Q: The target is a bacterial TfoX N-terminal domain-containing protein.

Target sequence: MDPRVNSFIEFVRDQLRDLGNTTFRRMFGGYGIYAGETFFGILHAGRLYFKTNTASRVRYRDRGMEALRATAKQTLTNYYEVPADVLEDSEVLTEWARQSIAVAGIRDTRTAPARSRAKKK

Starting minibinder: GNIRAARDGDELVVEAPDEDMKVISELFFQALFWLKRNGATLEEGAAEFARRLKKEFGDRVSDFVLEVAKRNFKEFADLLGDAVNPKGLDQ

Structure prediction before any mutation:
Amino acid sequence: MDPRVNSFIEFVRDQLRDLGNTTFRRMFGGYGIYAGETFFGILHAGRLYFKTNTASRVRYRDRGMEALRATAKQTLTNYYEVPADVLEDSEVLTEWARQSIAVAGIRDTRTAPARSRAKKK
Amino acid sequence: GNIRAARDGDELVVEAPDEDMKVISELFFQALFWLKRNGATLEEGAAEFARRLKKEFGDRVSDFVLEVAKRNFKEFADLLGDAVNPKGLDQ
């Protein structure tokens, strides 16, 4: 693991410490970020991305942020880069993360692991 | 080869040198977009990802690593499925 990537992961973990139950799952070339069972974030190529919908991405686009470029030709249209000033302010970052978690939670019943339905009933 | 299964908590993930991991990541997303474009199942997408890995790396990927890759594919593709727009391939 690149030491700079490991340092960035730990920085993000510390910035999000007030979310509580946050886990980082290794993915091909990056990490997925969960709050409990809700997947809401991606660490990729030294950058942090949060899940958005049409309404929530406005604040990202107003900051000049773009969707995650997955390949040379392909983007993940619902994941936008977190601005550096937001990333550096733990309270603001946490507020943006909570918004992203809520966006991801709205879709959780359709794409979540089967556990969420089984656990509720 | 140097492409192997590694632990991530209680689970296995594919691990490779940085340059190979960049290629693996691109093949993962290509297979994910292929799955969405073709209306394929997660199992069909996982098989497509494994086929692309084997074509790219040959004997450097063992059958065991391919099985780990297919499991990782199904988990991650399921999580990312609503972020992938079939038309997004051209954007």
């Amino acid at each position: 693991m690149d030491p700079r990537v490991n340092s960035f992961i730990e920085f993000v973990r510390d910035q999000l410490r007030d979310l509580g139950n946050t886990t980082f799952r290794r993915m091909f070339g990056g990490y997925g970020i969960y709050a409990g069972e809700t997947f809401f974030g991606i660490l990729h190529a030294g950058r942090l991305y949060f899940k958005t919908n049409t309404a929530s991405r406005v604040r990202y686009r107003d900051r000049g942020m773009e969707a995650l470029r997955a390949t040379a030709k392909q983007t993940l249209t619902n994941y936008y880069e977190v601005p550096a000033d937001v990333l550096e302010d733990s309270e603001v970052l946490t507020e943006w993360a909570r918004q992203s978690i809520a966006v991801a939670g709205i879709r959780d019943t359709r794409t979540a692991p089967a556990r969420s339905r089984a656990k509720k009933k | 080869g140097n492409i192997r299964a590694a632990r991530d908590g209680d689970e296995l993930v594919v691990e490779a040198p940085d340059e190979d991991m960049k290629v693996i990541s691109e093949l993962f997303f290509q297979a994910l977009f292929w799955l969405k474009r073709n209306g394929a199942t997660l199992e069909e997408g996982a098989a497509e990802f494994a086929r692309r890995l084997k074509k790219e790396f040959g004997d450097r990927v063992s059958d065991f690593v391919l099985e780990v890759a297919k499991r990782n594919f199904k988990e991650f593709a399921d999580l990312l499925g609503d972020a992938v727009n079939p038309k997004g391939l051209d954007q």

A: All structures and binding outcomes here are computed predictions, not measurements.

Q: How do the binder changes Phe28→His, Phe33→Thr, Arg37→Thr and Phe76→Tyr affect recognition of the target?

A: Predicted recognition suffers greatly. The binder shifts, and Thr33 loses target Leu76. Tyr76 hydrogen-bonds to the backbone of target Arg26 but leaves Arg25. Lost hydrophobic contact may contribute.

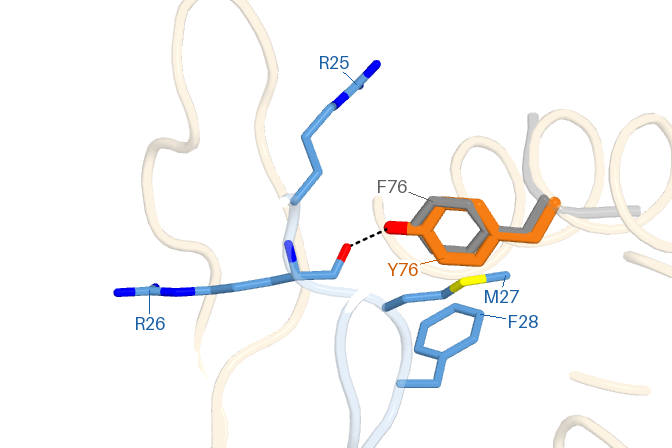
Phe76→Tyr beside target Arg25 to Phe28, with the old side chain gray, the new orange and the target's residues blue. Throughout, dashed lines are the polar contacts of just the one model drawn; the text follows the consensus of the predictions, so the two can differ.

Q: Is it true that Phe33→His, Asn72→Ile, Asp78→Leu and Asp82→Tyr would leave binding unaffected?

A: No, predicted binding drops. In a shifted pose, His33 loses target Leu76. Tyr82 reaches that leucine but, being uncharged, forfeits the salt bridges to target Lys51 and Arg107.

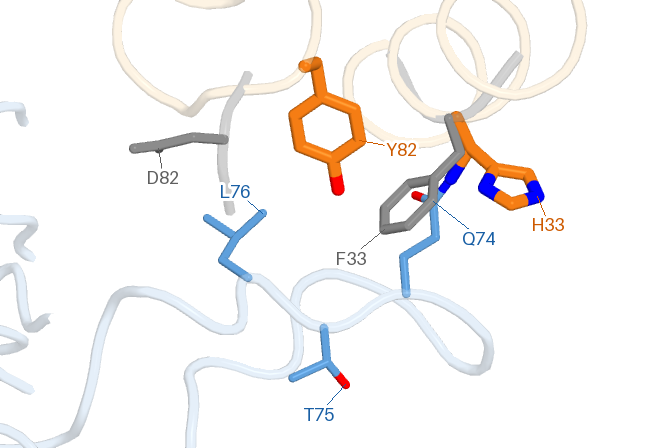
Asp82→Tyr and Phe33→His near target Gln74 and Leu76, with the old binder overlaid on the new pose.

Q: Suppose Phe29→Asn, Gln30→Val, Asp82→Ser and Ala83→Leu were present. Would this be a poorer binder?

A: Yes, a far poorer one is predicted. No reliable pose emerges, so the new contacts are unknown. The changes remove the ring lying against target Ala70 and Leu76, and the charge pairing with Lys51 and Arg107.

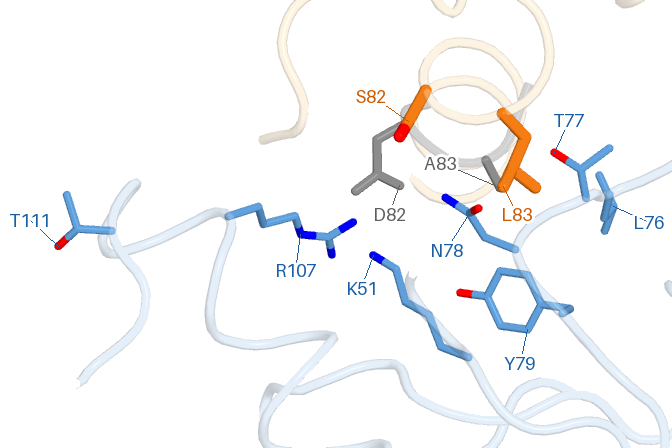
Ala83→Leu and Asp82→Ser near target Lys51, Thr77 and Tyr79.

Q: Verdict on Glu75→Ile?

A: Predicted to be beneficial, so it enters the parent sequence. Glutamate forms a salt bridge with target Arg25, whereas isoleucine only grazes Arg25 and Tyr34. Binder Phe76 trades target Phe28 for Phe39. These contacts do not clearly explain the gain.

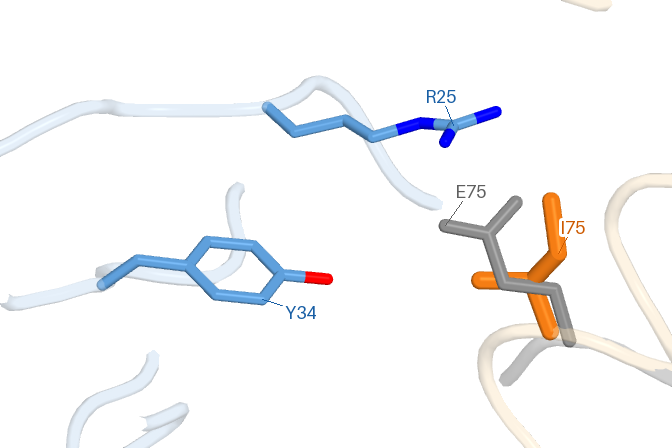
Glu75→Ile beside target Arg25 and Tyr34.

Q: In the model, does Phe33→Tyr tighten or loosen the complex?

A: It loosens the modelled complex. Tyrosine keeps target Gln74 but loses Leu76, as threonine and histidine do. This lone change suggests that a polar group keeps position 33 from settling against that leucine.

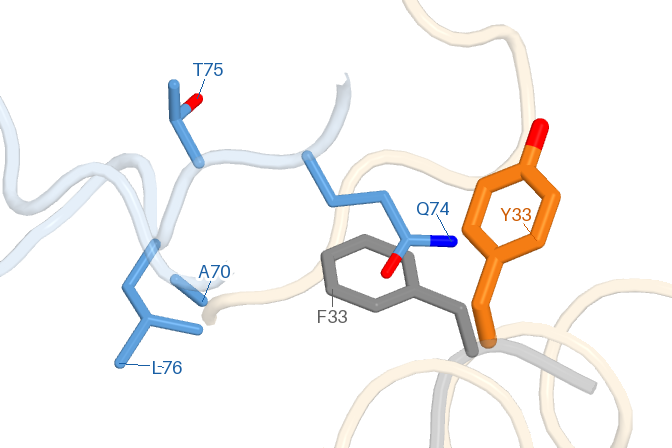
Phe33→Tyr beside target Gln74 and Leu76.

Q: Are Glu15→Asp, Glu26→Arg, Leu79→Pro and Ala83→Ser expected to increase affinity?

A: Yes, an increase is expected, and all four join the parent sequence. Ser83 keeps alanine's hydrogen bonds to target Thr77 and adds another to Asn78, plausibly because its small hydroxyl fits there. Asp15 still pairs with target Arg26, Pro79 keeps target Phe39 but leaves Tyr34, and binder Arg26 only brushes target Thr71. Binder Thr41 and Leu42 gain contacts along the target's tail, Arg115 to Arg117. No single change can take the credit.

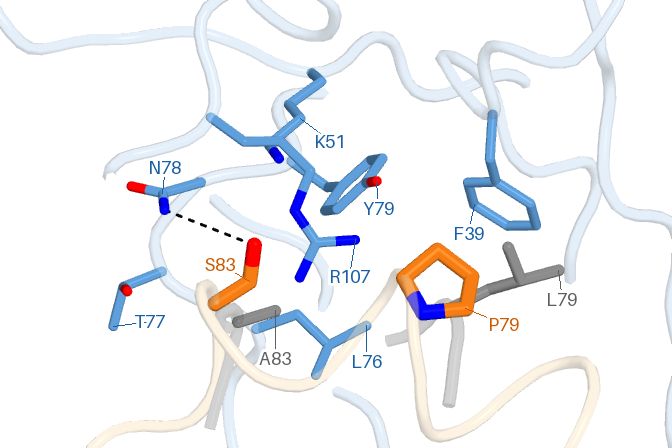
Ala83→Ser and Leu79→Pro near target Phe39, Thr77 and Asn78.

Q: What do Asp8→Glu, Asp15→Val, Met21→Trp and Leu80→Trp do to recognition?

A: Predicted recognition suffers badly, and the binder cannot be placed with confidence. Valine cannot keep the salt bridge to target Arg26. The tryptophans may be too bulky where methionine meets target Phe28 and Gly29, and leucine meets target Phe39 and Tyr79.

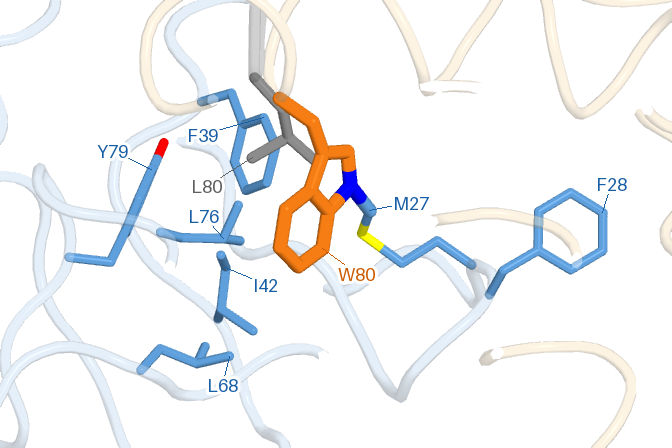
Leu80→Trp near target Phe39, Ile42 and Tyr79.

Q: Would Gln30→Asn leave binding unaffected?

A: Yes, essentially unaffected in the prediction, so the parent sequence stays. Asparagine hydrogen-bonds to target Gln74, which glutamine scarcely reaches. The new bond may merely replace one with water.

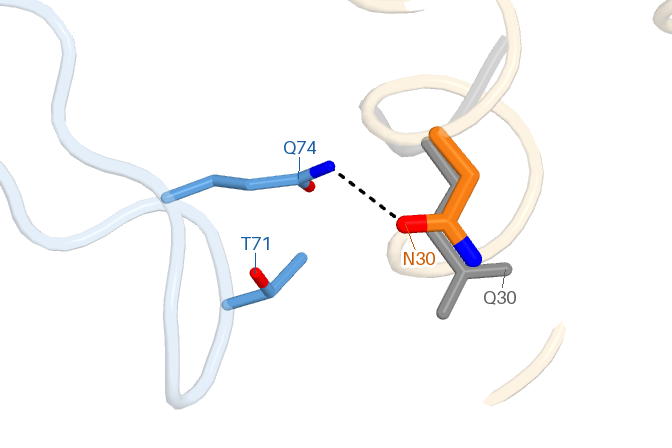
Gln30→Asn beside target Thr71 and Gln74.

Q: With Gly1→Gln, Asp8→Glu, Phe73→Tyr and Ile75→Glu, would the binder be poorer?

A: No, it is predicted to be about as good, and the changes are not kept. Glu8 and Glu75 both form salt bridges with target Arg25, while positions 1 and 73 remain peripheral. Glu8 may offset the loss of Ile75, but this trial cannot separate them.

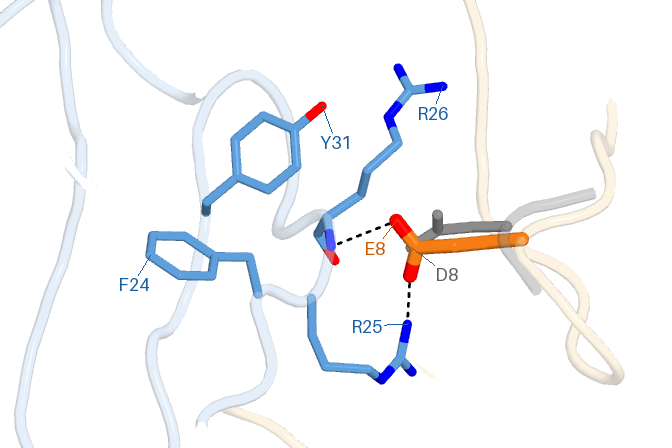
Asp8→Glu beside target Arg25 and Arg26.

Q: Verdict on Asp18→Tyr, Phe28→Tyr, Phe76→Gln and Ser83→His?

A: Strongly detrimental, by prediction. His83 hydrogen-bonds to target Tyr79 but gives up the bonds to Thr77 and Asn78, perhaps for lack of room. Polar Gln76 loses target Arg25, Arg26 and Phe39, while Tyr28 still touches target Phe28.

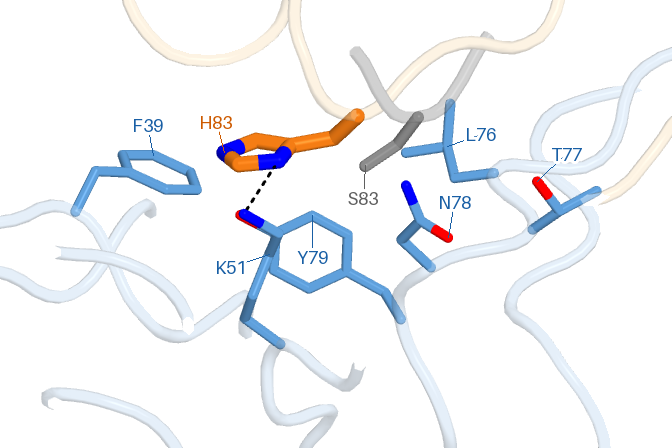
Ser83→His near target Lys51, Thr77 and Tyr79.

Q: Do Phe28→Leu, Phe76→Ile, Ser83→Thr and Leu89→Asp tighten or loosen the complex?

A: They greatly loosen the modelled complex. Ile76 also loses target Arg25, Arg26 and Phe39, suggesting that hydrophobicity alone cannot replace the ring. Branched Thr83 loses the backbone-to-backbone bond with target Thr77 and the bond to Asn78.

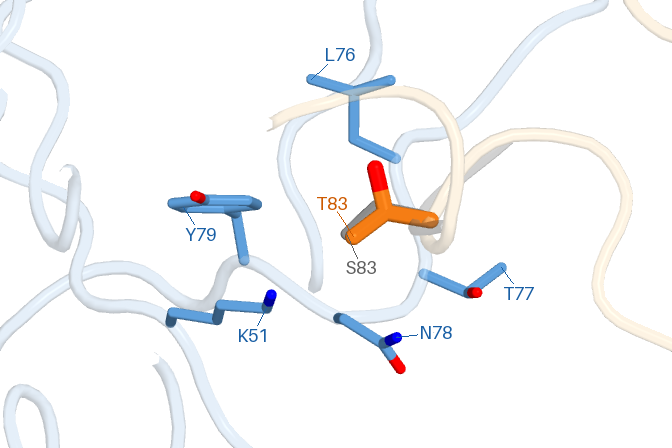
Ser83→Thr beside target Thr77, Asn78 and Tyr79.

Q: Should Glu11→Gln, Thr41→Tyr, Ala69→Phe and Ser83→Tyr increase affinity?

A: No, a large decrease is expected. Neutral Gln11 loses the salt bridge to target Arg25, and bulky Tyr83 abandons target Leu76 to Tyr79. Closer contact between Phe69 and target Phe28 does not rescue the design.

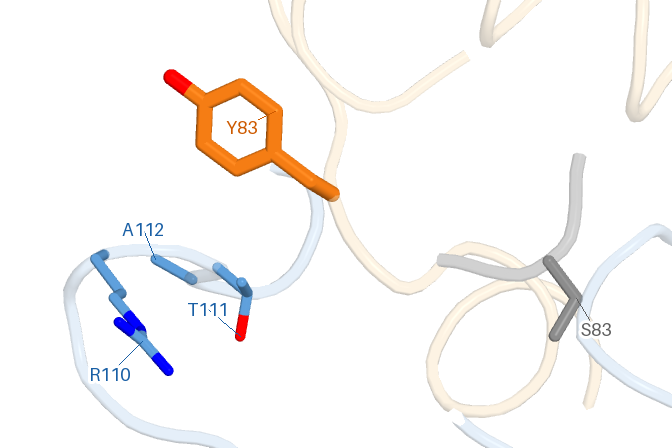
Ser83→Tyr near target Arg110 to Ala112, with the old binder overlaid on the new pose.

Q: Can you explain the effect of Gly88→Asp on recognition?

A: Predicted recognition looks essentially the same, and glycine stays. This loop position goes from no lasting contact to skimming target Gln74 and Thr75, probably too little to matter.

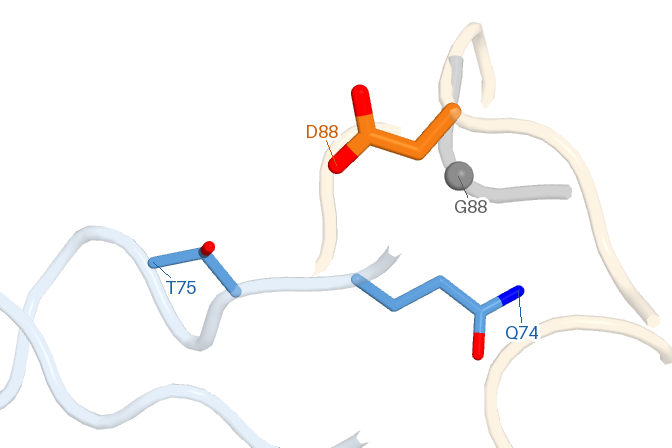
Gly88→Asp near target Gln74 and Thr75.

Q: Is binding unaffected by Phe29→Tyr, Thr41→Ser, Ser83→Gly and Lys87→Glu?

A: No, computed binding drops. Gly83 keeps the backbone bonds to target Thr77 but loses serine's packing and its bond to Asn78. Binder positions 41 to 43 lose contacts with the target's tail, while Tyr29 retains target Ala70 and Leu76.

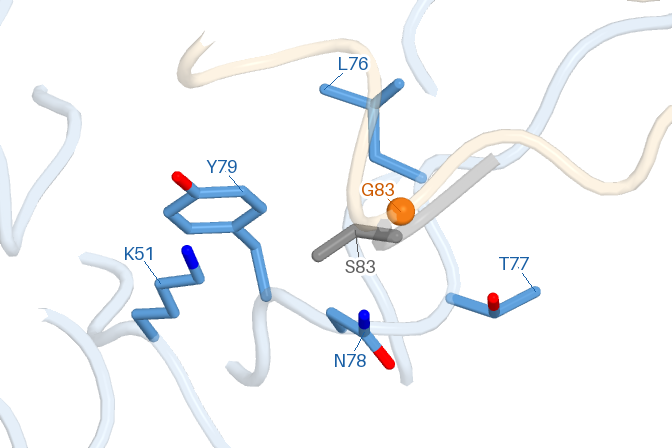
Ser83→Gly beside target Leu76 to Tyr79.

Q: Suppose the binder carried Met21→Val, Arg26→Gln, Gln30→His and Phe73→Trp. Would it be poorer?

A: Yes, poorer in the prediction. Shorter Val21 loses target Phe28 and hardly reaches Gly29. That may outweigh Gln26's new hydrogen bond to the backbone of target Ala70 and His30's contact with target Thr71.

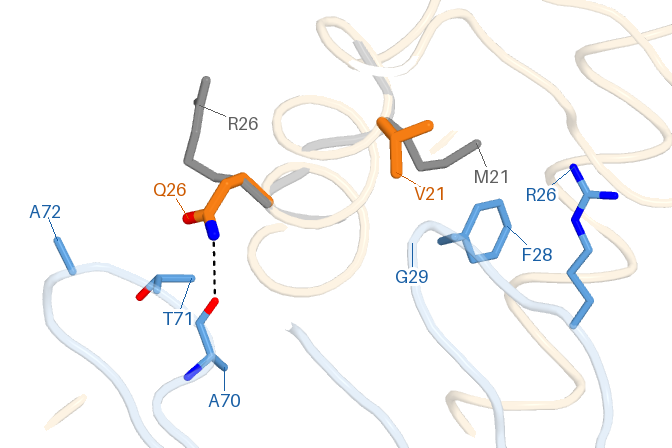
Met21→Val and Arg26→Gln near target Phe28, Gly29, Ala70 and Thr71.

Q: Verdict on Asp8→Glu, Asp78→Trp, Asn85→Tyr and Gln91→Glu?

A: Predicted to be detrimental. Trp78 lies along target Thr111 to Pro113 but sacrifices the salt bridge to Arg115, and binder Thr41 and Leu42 lose tail contacts. This basic tail may suit an acid better than a large ring.

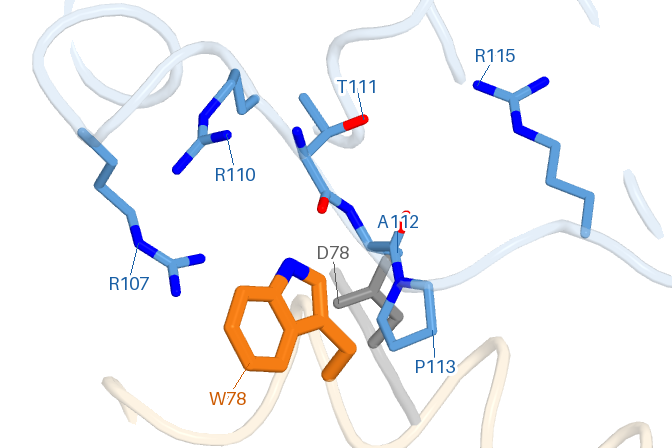
Asp78→Trp near target Thr111, Pro113 and Arg115.

Q: Do Asp8→Glu, Ile75→Arg, Pro79→Glu and Ser83→Gly tighten or loosen the complex?

A: They loosen the modelled complex sharply. Arg75 puts a positive charge beside target Arg25, and Glu79 sets an acid against target Tyr34 and Phe39, both plausibly costly. Gly83 again loses the bond to target Asn78.

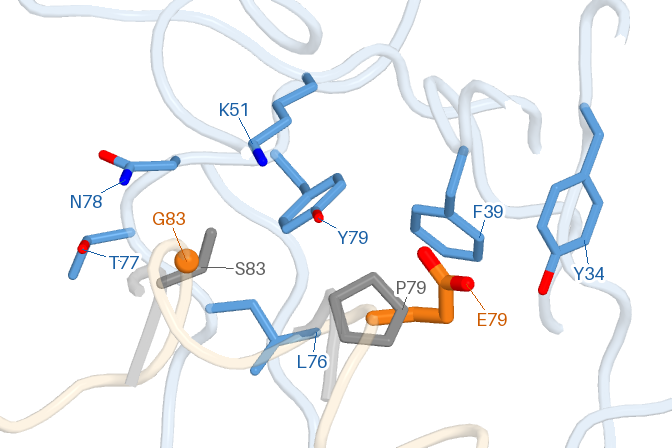
Ser83→Gly and Pro79→Glu near target Tyr34, Phe39 and Asn78.

Q: Which design is best overall?

A: The one carrying Glu15→Asp, Glu26→Arg, Glu75→Ile, Leu79→Pro and Ala83→Ser. It is predicted to bind far better than the start, with a confidently modelled interface.

Final sequence: GNIRAARDGDELVVDAPDEDMKVISRLFFQALFWLKRNGATLEEGAAEFARRLKKEFGDRVSDFVLEVAKRNFKIFADPLGDSVNPKGLDQ

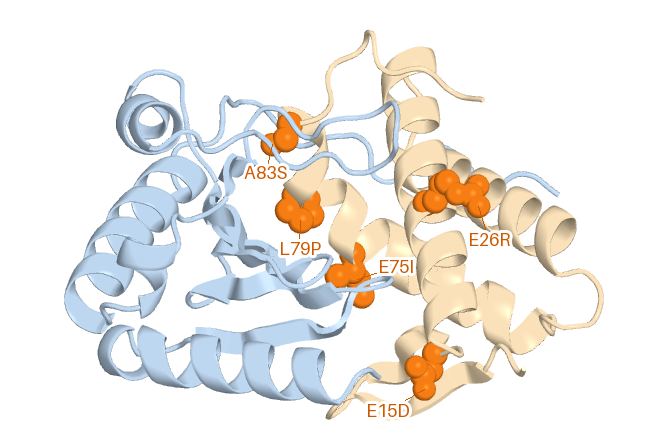
The final complex, with the target pale blue, the binder pale orange and the changed side chains as orange spheres.

Q: What does this target want from a binder?

A: The predictions favor hydrophobic side chains around target Phe28, including binder Met21 and Phe28. They favor phenylalanines at 29 and 33 against target Leu76, and binder Phe76, Pro79 and Leu80 against target Phe39. Position 83 suits a small residue, with serine both preserving the backbone pairing with target Thr77 and bonding to Asn78. Acids at binder 11, 15, 78 and 82 meet target Arg25, Arg26, Arg115 and Lys51 respectively, while binder 41 to 44 hold the tail.

The predictions disfavor polar groups at 33, bulk or branching at 83, replacing Phe76, and positive charge beside target Arg25. Only the preferences for phenylalanine over tyrosine at 33 and isoleucine over glutamate at 75 rest on single changes; the others are inferred from contacts and combined changes.